# Fitting a minibinder to the strand and helix of a DUF4192 protein

A surface that sets a β-strand beside a helix poses a mixed chemical problem. Exposed backbone needs hydrogen-bond partners in the right geometry, nonpolar side chains need cover, and charged groups are costly to pull out of water. Our target, a DUF4192 family protein from Coriobacteriales, presents such a surface, and a 72-residue minibinder meets it with a helix and a strand of its own.

Every structure and binding verdict here is computed, and none has been checked by experiment.

Target sequence: MCLRGGLMISPELDELSCNLIGEALDVLAAGDLLGVVASVLDGQGNRVTCAFEDDGEDVCLEAAHKWVKDLATGARTEPQLGAPMGYAICYSGAVDTGDGFADALMCEFGDKDPRPDYSAFLLVQGTGESFSWSDPAPAGELPSLL

Starting binder: NEKEKEPRKIALSVISSFIEALLESGISKNGTVRVSLERNGKLLARLEIKFTVEYDENGEIEIDIDITVFPV

Predicted complex (target, then binder):
């Protein structure tokens, strides 16, 4: 994943996001259900990745958001994870292509930079040998979690 | 096992966030959280947490948690 237009993200956030996207794509390629996967990186190279699975995808995304926010504010601490410097969250969704909705992998990401957090999507199709995905495309700005 | 105590603490912290979200937003009775910890690209720990949230006869919450630690 690379910077596009006026979007500026650190190399560390780009790597975190791309690694999580790759992991999420592997799950989708296998035909498995992707819950909500969240990854948090500190300033010391430690990364914790959590996959939240349940019947309600909205509940899982809410849990991931709460986990990241609580780490950022100090309401939670994780052993072996220092202060968060970046996060990424991936989940299945759908985007309006103008011809209807297409399946997508959604990614939300941000760091401690005072700029907003960002959302991106990749169109996905098929499983196994027929699995394919698009390049990431921007989906907008989000309120900062960190 | 001393190597497993720190990953279990991470697992319990993450599950607490999940349970709070479930209680606020839905009525799900089961969930799974998978956790991995890496340092500089090296996998240090991997766990799976399965939990069940139930209400007893008095309407009070009961939570059962089962943690599996995987070799790395």
């Amino acid at each position: 994943m690379c910077l596009r237009g006026g979007l500026m993200i650190s190399p560390e956030l780009d790597e975190l996001s791309c690694n999580l996207i790759g992991e999420a794509l592997d799950v989708l390629a296998a035909g498995d259900l992707l819950g909500v996967v969240a990854s948090v990186l500190d300033g010391q190279g430690n990364r914790v990745t959590c996959a939240f699975e349940d019947d309600g995808e909205d509940v899982c995304l809410e849990a991931a958001h709460k986990w990241v926010k609580d780490l950022a504010t100090g309401a939670r601490t994780e052993p072996q994870l220092g202060a968060p410097m970046g996060y990424a969250i991936c989940y299945s969704g759908a985007v309006d292509t103008g011809d209807g909705f297409a399946d997508a992998l959604m990614c939300e990401f941000g760091d401690k930079d005072p700029r907003p957090d960002y959302s991106a999507f990749l169109l996905v199709q098929g499983t196994g040998e027929s699995f394919s995905w698009s390049d990431p495309a921007p989906a907008g700005e989000l309120p900062s979690l960190l | 096992n001393e190597k497993e105590k720190e990953p279990r603490k991470i697992a319990l912290s993450v599950i607490s966030s999940f349970i709070e979200a479930l209680l606020e937003s839905g009525i799900s009775k089961n969930g799974t959280v998978r956790v991995s910890l890496e340092r500089n690209g090296k996998l240090l720990a991997r766990l799976e947490i399965k939990f069940t949230v139930e209400y007893d006869e008095n309407g009070e919450i009961e939570i059962d948690i089962d943690i599996t630690v995987f070799p790395v």

Swaps are always in the binder, and each mutant is compared with the parent, the best design up to that point. Swaps arrive in groups, so an outcome belongs to the whole group.

## 1. Glu6→Tyr/Val35→Glu

Glu6, on the binder's helix, grazes target Pro79 and Gln80, while Val35, on its strand, rests against target Cys50. The pair is predicted to be highly detrimental to binding. No reliable complex emerges, so there are no new contacts to read, though burying a carboxylate beside Cys50 would plausibly be costly.

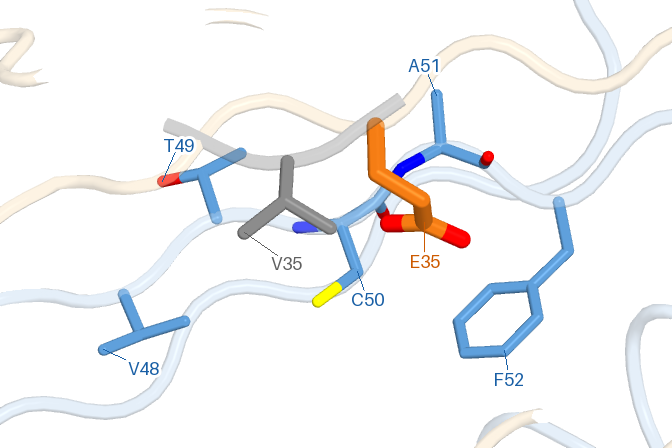
Val35→Glu overlaid on the parent's pose near target Cys50 and Phe52, with the old side chain gray, the new one orange and target residues blue. The close-ups each come from a single predicted structure, whose polar contacts are dashed; the text counts only contacts that most of the models share.

## 2. Gly31→Lys/Val35→Leu

Strand residue Gly31 skims target Glu53 and Asp54, and Val35 contacts target Cys50. Against the parent, this mutant likely loses on binding. Lys31 forms no salt bridge. Leu35 reaches target Val48 as well as Cys50, but the binder's helix loses contacts with target Ala63 and Arg76. The longer side chain may be nudging it aside.

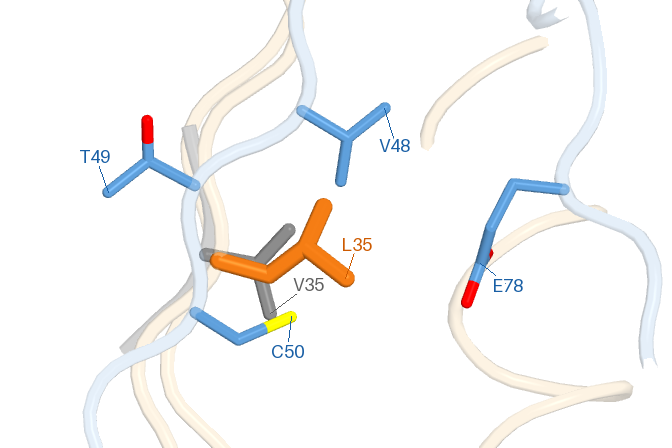
Val35→Leu beside target Val48 and Cys50.

## 3. Phe18→Glu/Glu38→Arg

From the helix, Phe18 nestles against target Phe52, Cys60 and Ala63. On the strand, Glu38 makes a backbone hydrogen bond and a salt bridge with target Arg47, though it also lies near target Glu23. Once these swaps are introduced, the binder is predicted to be much weaker. Glu18 hardly engages the nonpolar patch, the salt bridge at 38 disappears, and the strand slides two residues along its partner. Both charge changes look ill-matched to their surroundings.

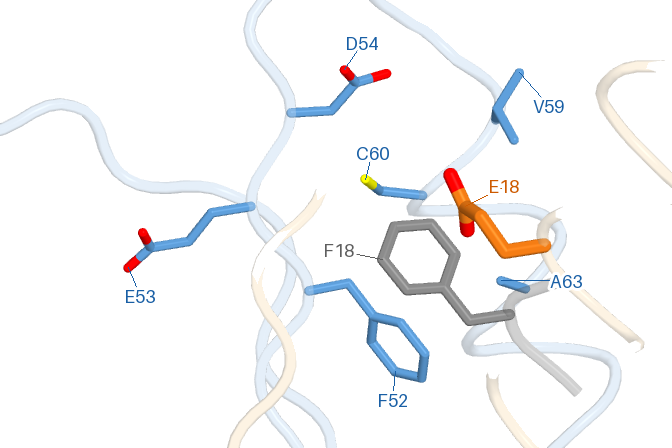
Phe18→Glu among target Phe52, Val59, Cys60 and Ala63.

## 4. Leu22→Trp/Leu37→Tyr

Leu22 on the helix touches target Val59, and Leu37 on the strand touches target Gln80. The thing to know about this pair is that it leaves the modelled interaction about as strong as before. Tyr37 lies against target Val48, Glu78 and Pro79 and hydrogen-bonds to Glu78. Trp22 finds no stable partner and binder Phe18 leaves target Phe52, so gains and losses may cancel.

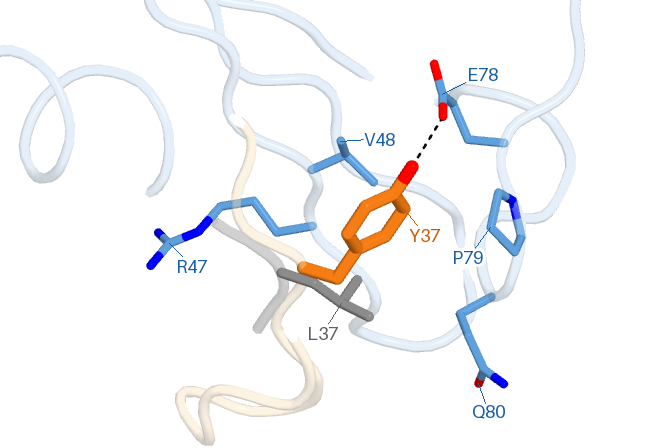
Leu37→Tyr near target Val48, Glu78 and Pro79.

## 5. Val14→Trp/Glu38→Tyr

Helix residue Val14 meets target Cys50, and Glu38 pairs with target Arg47. By the model's reckoning, this mutant is a weaker binder than the parent. Trp14 trades Cys50 for target Val48, Trp67 and Glu78. Tyr38 keeps the backbone bond and leans on Arg47, but aromatic packing may be a poor substitute for the charge pair.

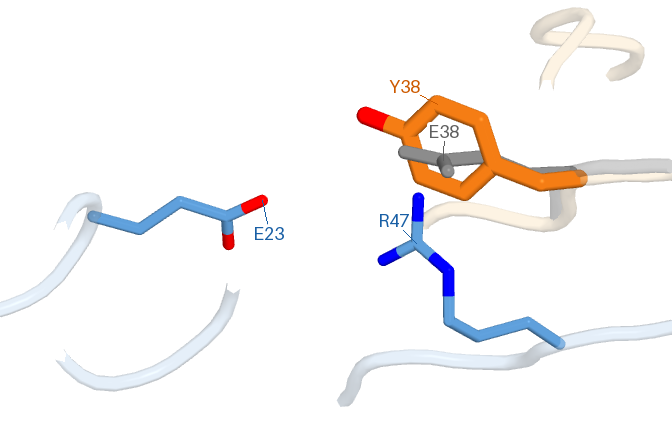
Glu38→Tyr with target Glu23 and Arg47.

## 6. Glu6→Arg/Leu22→Tyr

Glu6 brushes target Pro79 and Gln80, and Leu22 sits on target Val59. For predicted binding, changing both is about neutral. Arg6 settles against Gln80 and Tyr22 keeps the Val59 contact. Having now accepted two aromatics, position 22 seems to have room to spare.

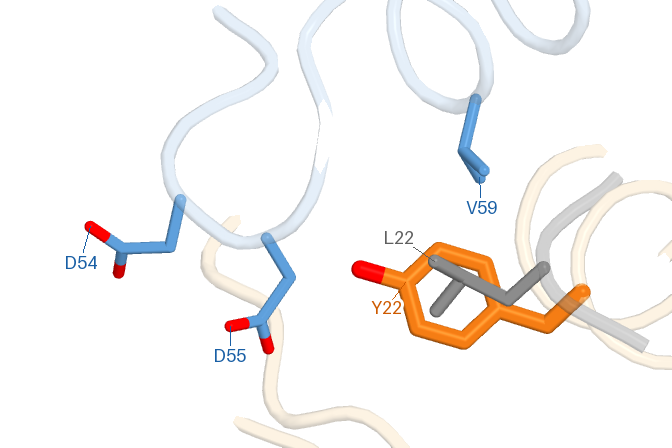
Leu22→Tyr beside target Asp54, Asp55 and Val59.

## 7. Glu6→Met/Val35→Thr/Glu38→Leu

Glu6 is at the fringe near target Gln80, Val35 covers target Cys50, and Glu38 salt-bridges to target Arg47. Against the parent, the triple mutant likely loses heavily on binding. Met6 stays peripheral, Thr35 makes only glancing contact, and Leu38 touches Arg47 without offsetting its charge. Threonine has roughly valine's shape, so polarity may be the trouble here, compounded by the missing salt bridge.

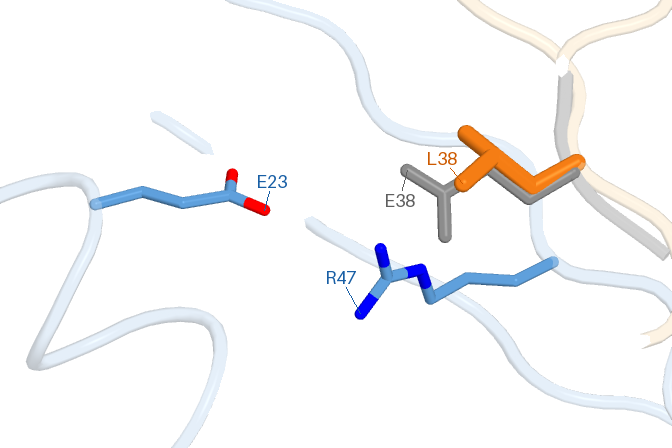
Glu38→Leu with target Glu23 and Arg47.

## 8. Lys9→Leu/Ile10→Thr/Glu38→Lys

Helix neighbors Lys9 and Ile10 both lean on target Pro79, while Glu38 faces target Arg47. With these swaps in place, the binder is expected to be far weaker. The model cannot place it with confidence. A lysine facing Arg47 is one suspect, and the smaller, more polar Thr10 is another.

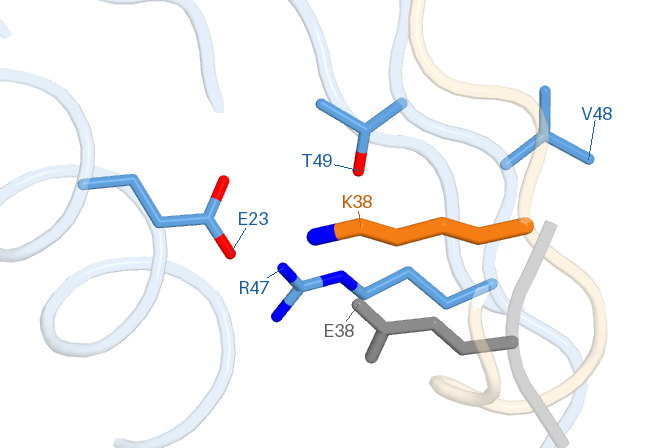
Glu38→Lys overlaid on the parent's pose near target Glu23 and Arg47.

## 9. Ser17→Ala/Ala21→Val/Thr32→Ser

On the helix, Ser17 hydrogen-bonds to target Arg76 and Ala21 touches target Ala63. On the strand, Thr32 pairs through its backbone with target Glu53. The thing to know about this trio is that it greatly strengthens the predicted interaction.

Ala17 lies against target Trp67 and Arg76, and Val21 spans target Val59, Glu62, Ala63 and Lys66. Ser32 keeps the backbone bond, while binder Asn30 gains hydrogen bonds to target Asp55. A closer nonpolar fit between the helices is a likely reason, although no swap is tested alone. All three carry forward in the new parent.

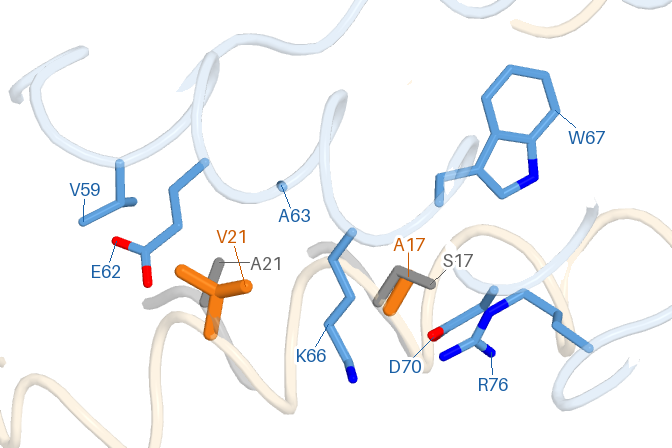
Ala21→Val and Ser17→Ala facing target Val59, Ala63, Lys66 and Trp67.

## 10. Lys29→Met/Asn30→Lys

In a binder loop, Lys29 hovers near target Asp54 to Gly56, and Asn30 bonds to target Asp55 through both backbone and side chain. By the model's reckoning, this mutant binds about as well as the parent. Met29 contacts target Asp54 and Val59. Lys30 drops the side-chain bond but keeps the backbone ones, which may be the part that matters.

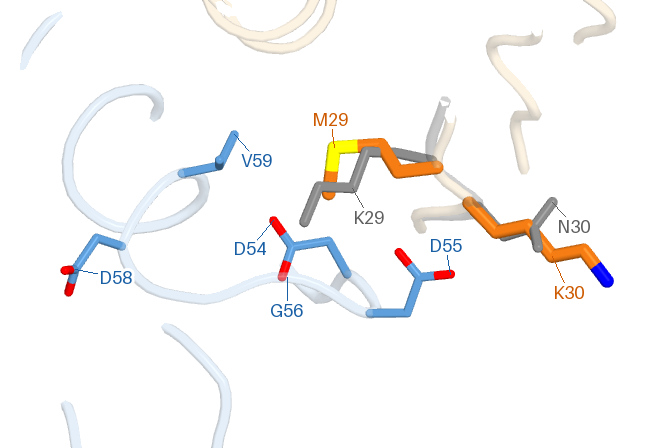
Lys29→Met and Asn30→Lys near target Asp54, Asp55 and Val59.

## 11. Phe18→Arg/Ser36→Asn

Phe18 now contacts target Phe52, Glu53, Asp54, Cys60 and Ala63, and strand residue Ser36 pairs with the backbone of target Thr49. For binding, the swaps are predicted to be detrimental. Asn36 preserves the pairing. Arg18 gains a salt bridge to Asp54 but gives up Cys60, and binder Leu22 leaves target Val59. With either charge now tried, this patch appears to prefer a nonpolar ring.

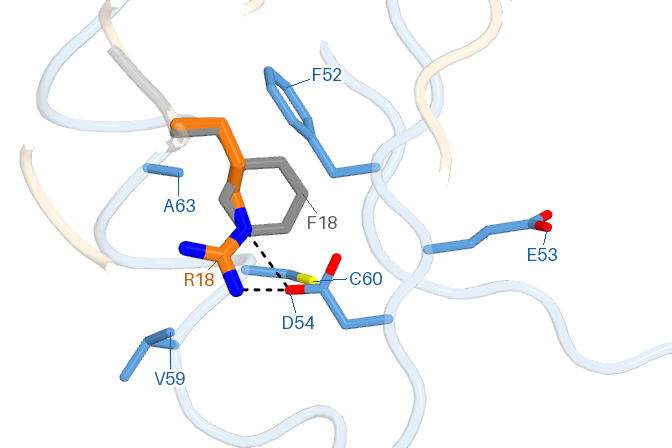
Phe18→Arg near target Phe52, Asp54 and Ala63.

## 12. Ser13→Trp/Asn30→Tyr/Val35→Ala

Helix residue Ser13 hydrogen-bonds to the target loop from Arg76 to Glu78, Asn30 holds target Asp55, and Val35 covers target Cys50. Against the parent, this mutant likely loses on binding. Tyr30 retains its backbone bonds, but Trp13 merely skims the loop and Ala35 scarcely reaches Cys50. Both the lost loop bonds and the thinner packing could contribute.

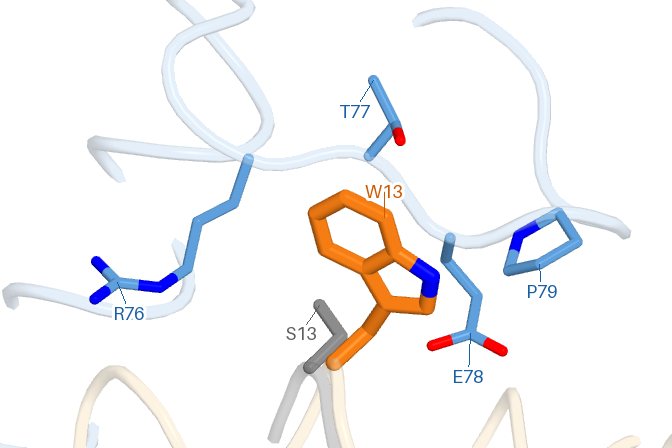
Ser13→Trp beside target Arg76, Thr77, Glu78 and Pro79.

## 13. Val21→Asn/Val33→Thr

Val21 sits on the target helix between Val59 and Lys66, while strand residue Val33 contacts target Cys50 and Phe52. Once both turn polar, the binder is predicted to be much weaker. Asn21 barely meets the helix, Thr33 keeps only Phe52, and binder Val14 and Ala17 lose target Trp67. The nonpolar core of the interface seems to loosen.

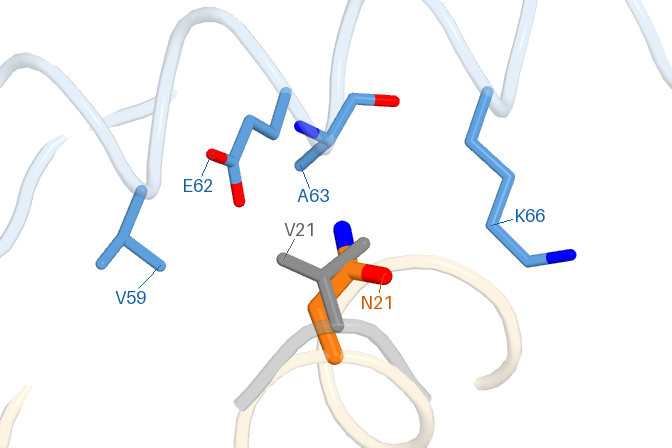
Val21→Asn facing target Val59, Glu62, Ala63 and Lys66.

## 14. Ser13→Met/Val14→Ala/Lys29→Arg

Ser13 bonds to the target's Arg76 loop, Val14 touches target Cys50, Phe52 and Trp67, and Lys29 is loosely near target Asp54. The thing to know about these swaps is that they leave the computed interaction roughly unchanged. Met13 moves onto target Asp70 and Leu71, Ala14 keeps Phe52 and Trp67, and Arg29 salt-bridges to Asp54. These contacts may make up for the lost loop bonds.

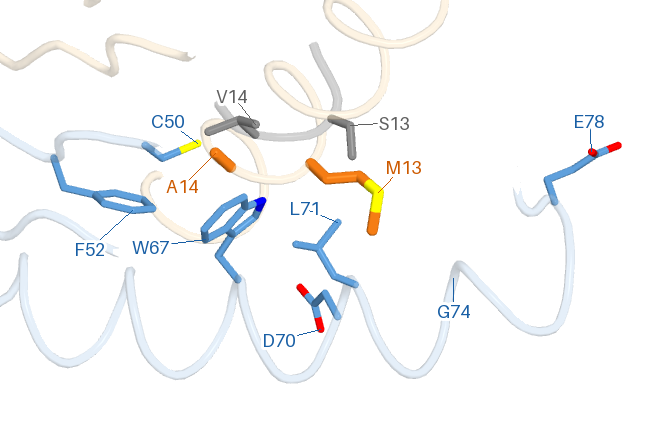
Ser13→Met and Val14→Ala near target Phe52, Trp67, Asp70 and Leu71.

## 15. Ile10→Leu/Arg39→Leu

Ile10 rests on target Pro79. At the strand's end, Arg39 hydrogen-bonds to target Asn46 and the backbone of target Gln44. By the model's reckoning, this mutant is a stronger binder than the parent.

The pose shifts, with Leu10 fitting among target Val48, Thr77 and Gln80, and Leu39 also meeting Gln80. Binder Ser13 now hydrogen-bonds to target Trp67. The strand slides two residues, pairing binder Arg34, Ser36 and Glu38 with target Glu53, Ala51 and Thr49. Mutant 3 slid the same way and fared badly, so the new packing is a likelier explanation than the slide alone. Both leucines carry forward in the new parent.

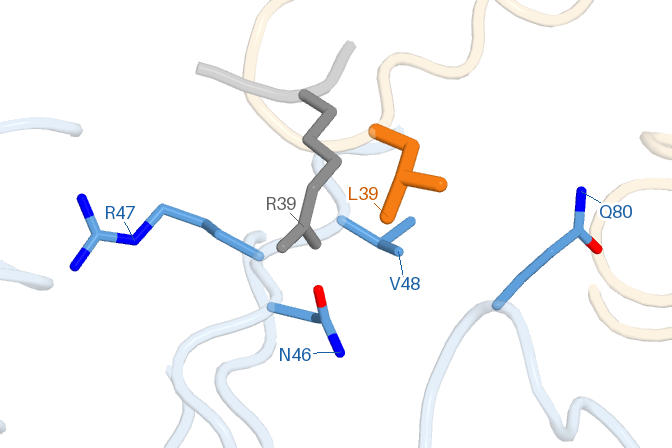
Arg39→Leu near target Asn46, Val48 and Gln80, with the old binder overlaid on the new pose.

## 16. Glu6→Asp/Val33→Met

Glu6 now makes a backbone hydrogen bond to target Gln80, and Val33 touches target Phe52. For binding, this pair is predicted to be strongly detrimental. Asp6 loses the bond, while Met33 keeps Phe52 and adds target Cys60. The contacts hardly explain so large a drop, though aspartate suits helices poorly and methionine suits strands less well than valine.

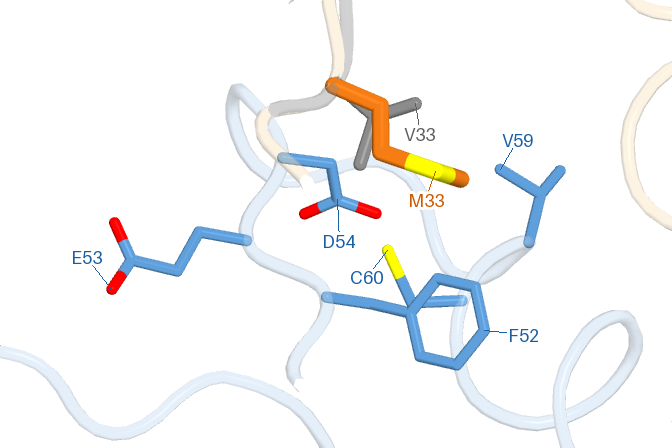
Val33→Met beside target Phe52 and Cys60.

## 17. Leu10→Tyr/Asn40→Gln

Leu10 lies among target Val48, Thr77 and Gln80. Just past the strand, Asn40 hydrogen-bonds to target Asn46 and Arg47. Against the parent, this mutant likely loses by a wide margin. Tyr10 reaches target Glu78 and Pro79, Gln40 pairs with target Gly45, and the strand slips back to its earlier register. Binder Ser13 and Val14 both lose target Trp67, suggesting that the larger side chains do not fit the parent's pose.

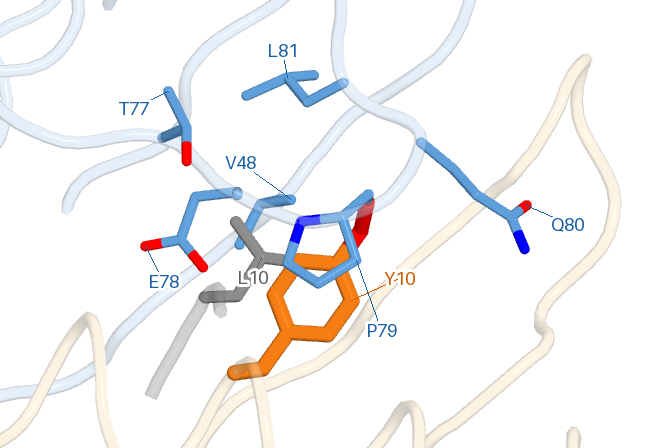
Leu10→Tyr near target Val48, Glu78, Pro79 and Gln80.

## 18. Ser13→Ala/Val14→Ala

Ser13 hydrogen-bonds to target Trp67, and Val14 contacts target Cys50, Phe52 and Trp67. With both trimmed to alanine, the binder is predicted to be neither tighter nor weaker. Ala13 just brushes Trp67 and Ala14 keeps only Phe52, while binder Arg34 gains a salt bridge to target Glu53. Neither original side chain appears essential.

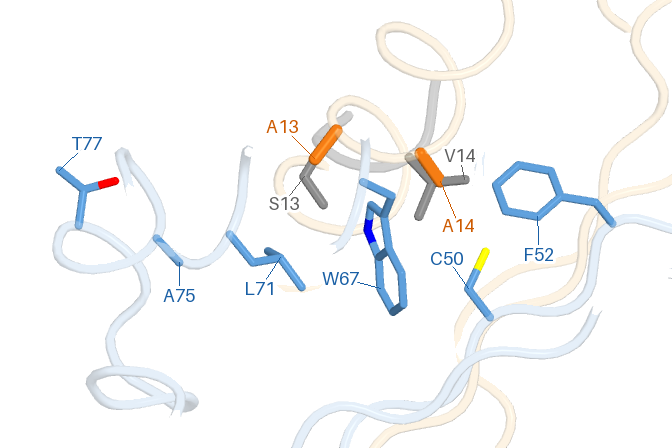
Val14→Ala and Ser13→Ala near target Cys50, Phe52 and Trp67.

## 19. Arg34→Ala/Glu38→Lys

Arg34 and Glu38 pair through their backbones with target Glu53 and Thr49, respectively. The thing to know about these swaps is that they severely weaken the predicted interaction. No dependable pose is found. Backbone bonds could in principle survive both swaps, so the parent's contacts do not explain this, though a poorer charge match along the strand is possible.

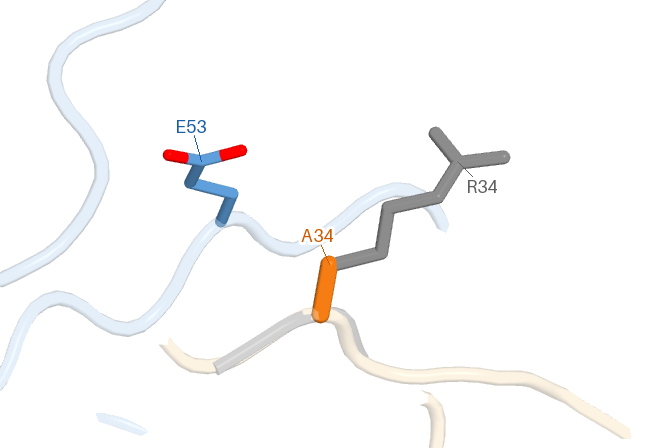
Arg34→Ala overlaid on the parent's pose beside target Glu53.

## What this target wants

The best design is mutant 15, which carries Ile10→Leu/Ser17→Ala/Ala21→Val/Thr32→Ser/Arg39→Leu. It is predicted to bind far better than the starting design, and its interface is modelled with confidence.

Final binder: NEKEKEPRKLALSVISAFIEVLLESGISKNGSVRVSLELNGKLLARLEIKFTVEYDENGEIEIDIDITVFPV

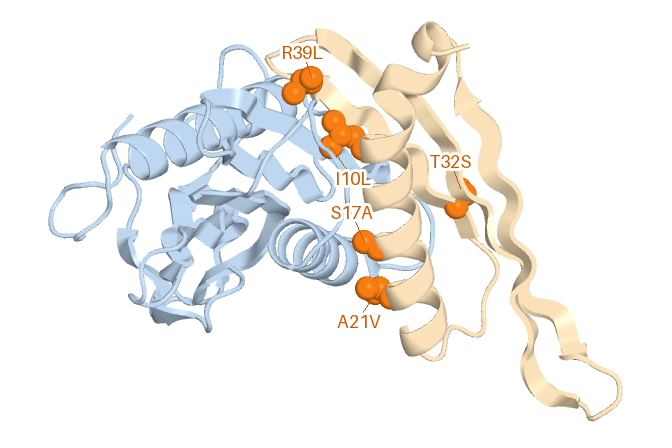
The final complex, with the target pale blue, the binder pale orange and side chains that differ from the start shown as orange spheres.

The predictions favor a binder that pairs a strand with the target's strand and lays a nonpolar helix face alongside. On that helix, they favor leucine at 10 against target Val48, alanine at 17 against target Trp67, phenylalanine at 18 over target Phe52, and valine at 21 against target Val59 and Ala63.

On the binder's strand, positions 34, 36 and 38 supply the backbone bonds, with Asn40 anchoring the end. The predictions favor valines at 33 and 35 against target Phe52, and leucine at 39 beside target Gln80. They also favor keeping Glu38: every mutant that replaces it fares worse, although always alongside other swaps. Binder positions 22, 29 and 30 look permissive, and 13 and 14 accept alanine.

The changes to avoid, as far as grouped swaps can show, are charge at binder position 18, polar side chains at 21, 33 or 35, and bulky aromatics at 10, 13 or 14. Across these models, a close nonpolar fit is a better guide than an extra salt bridge or a longer reach.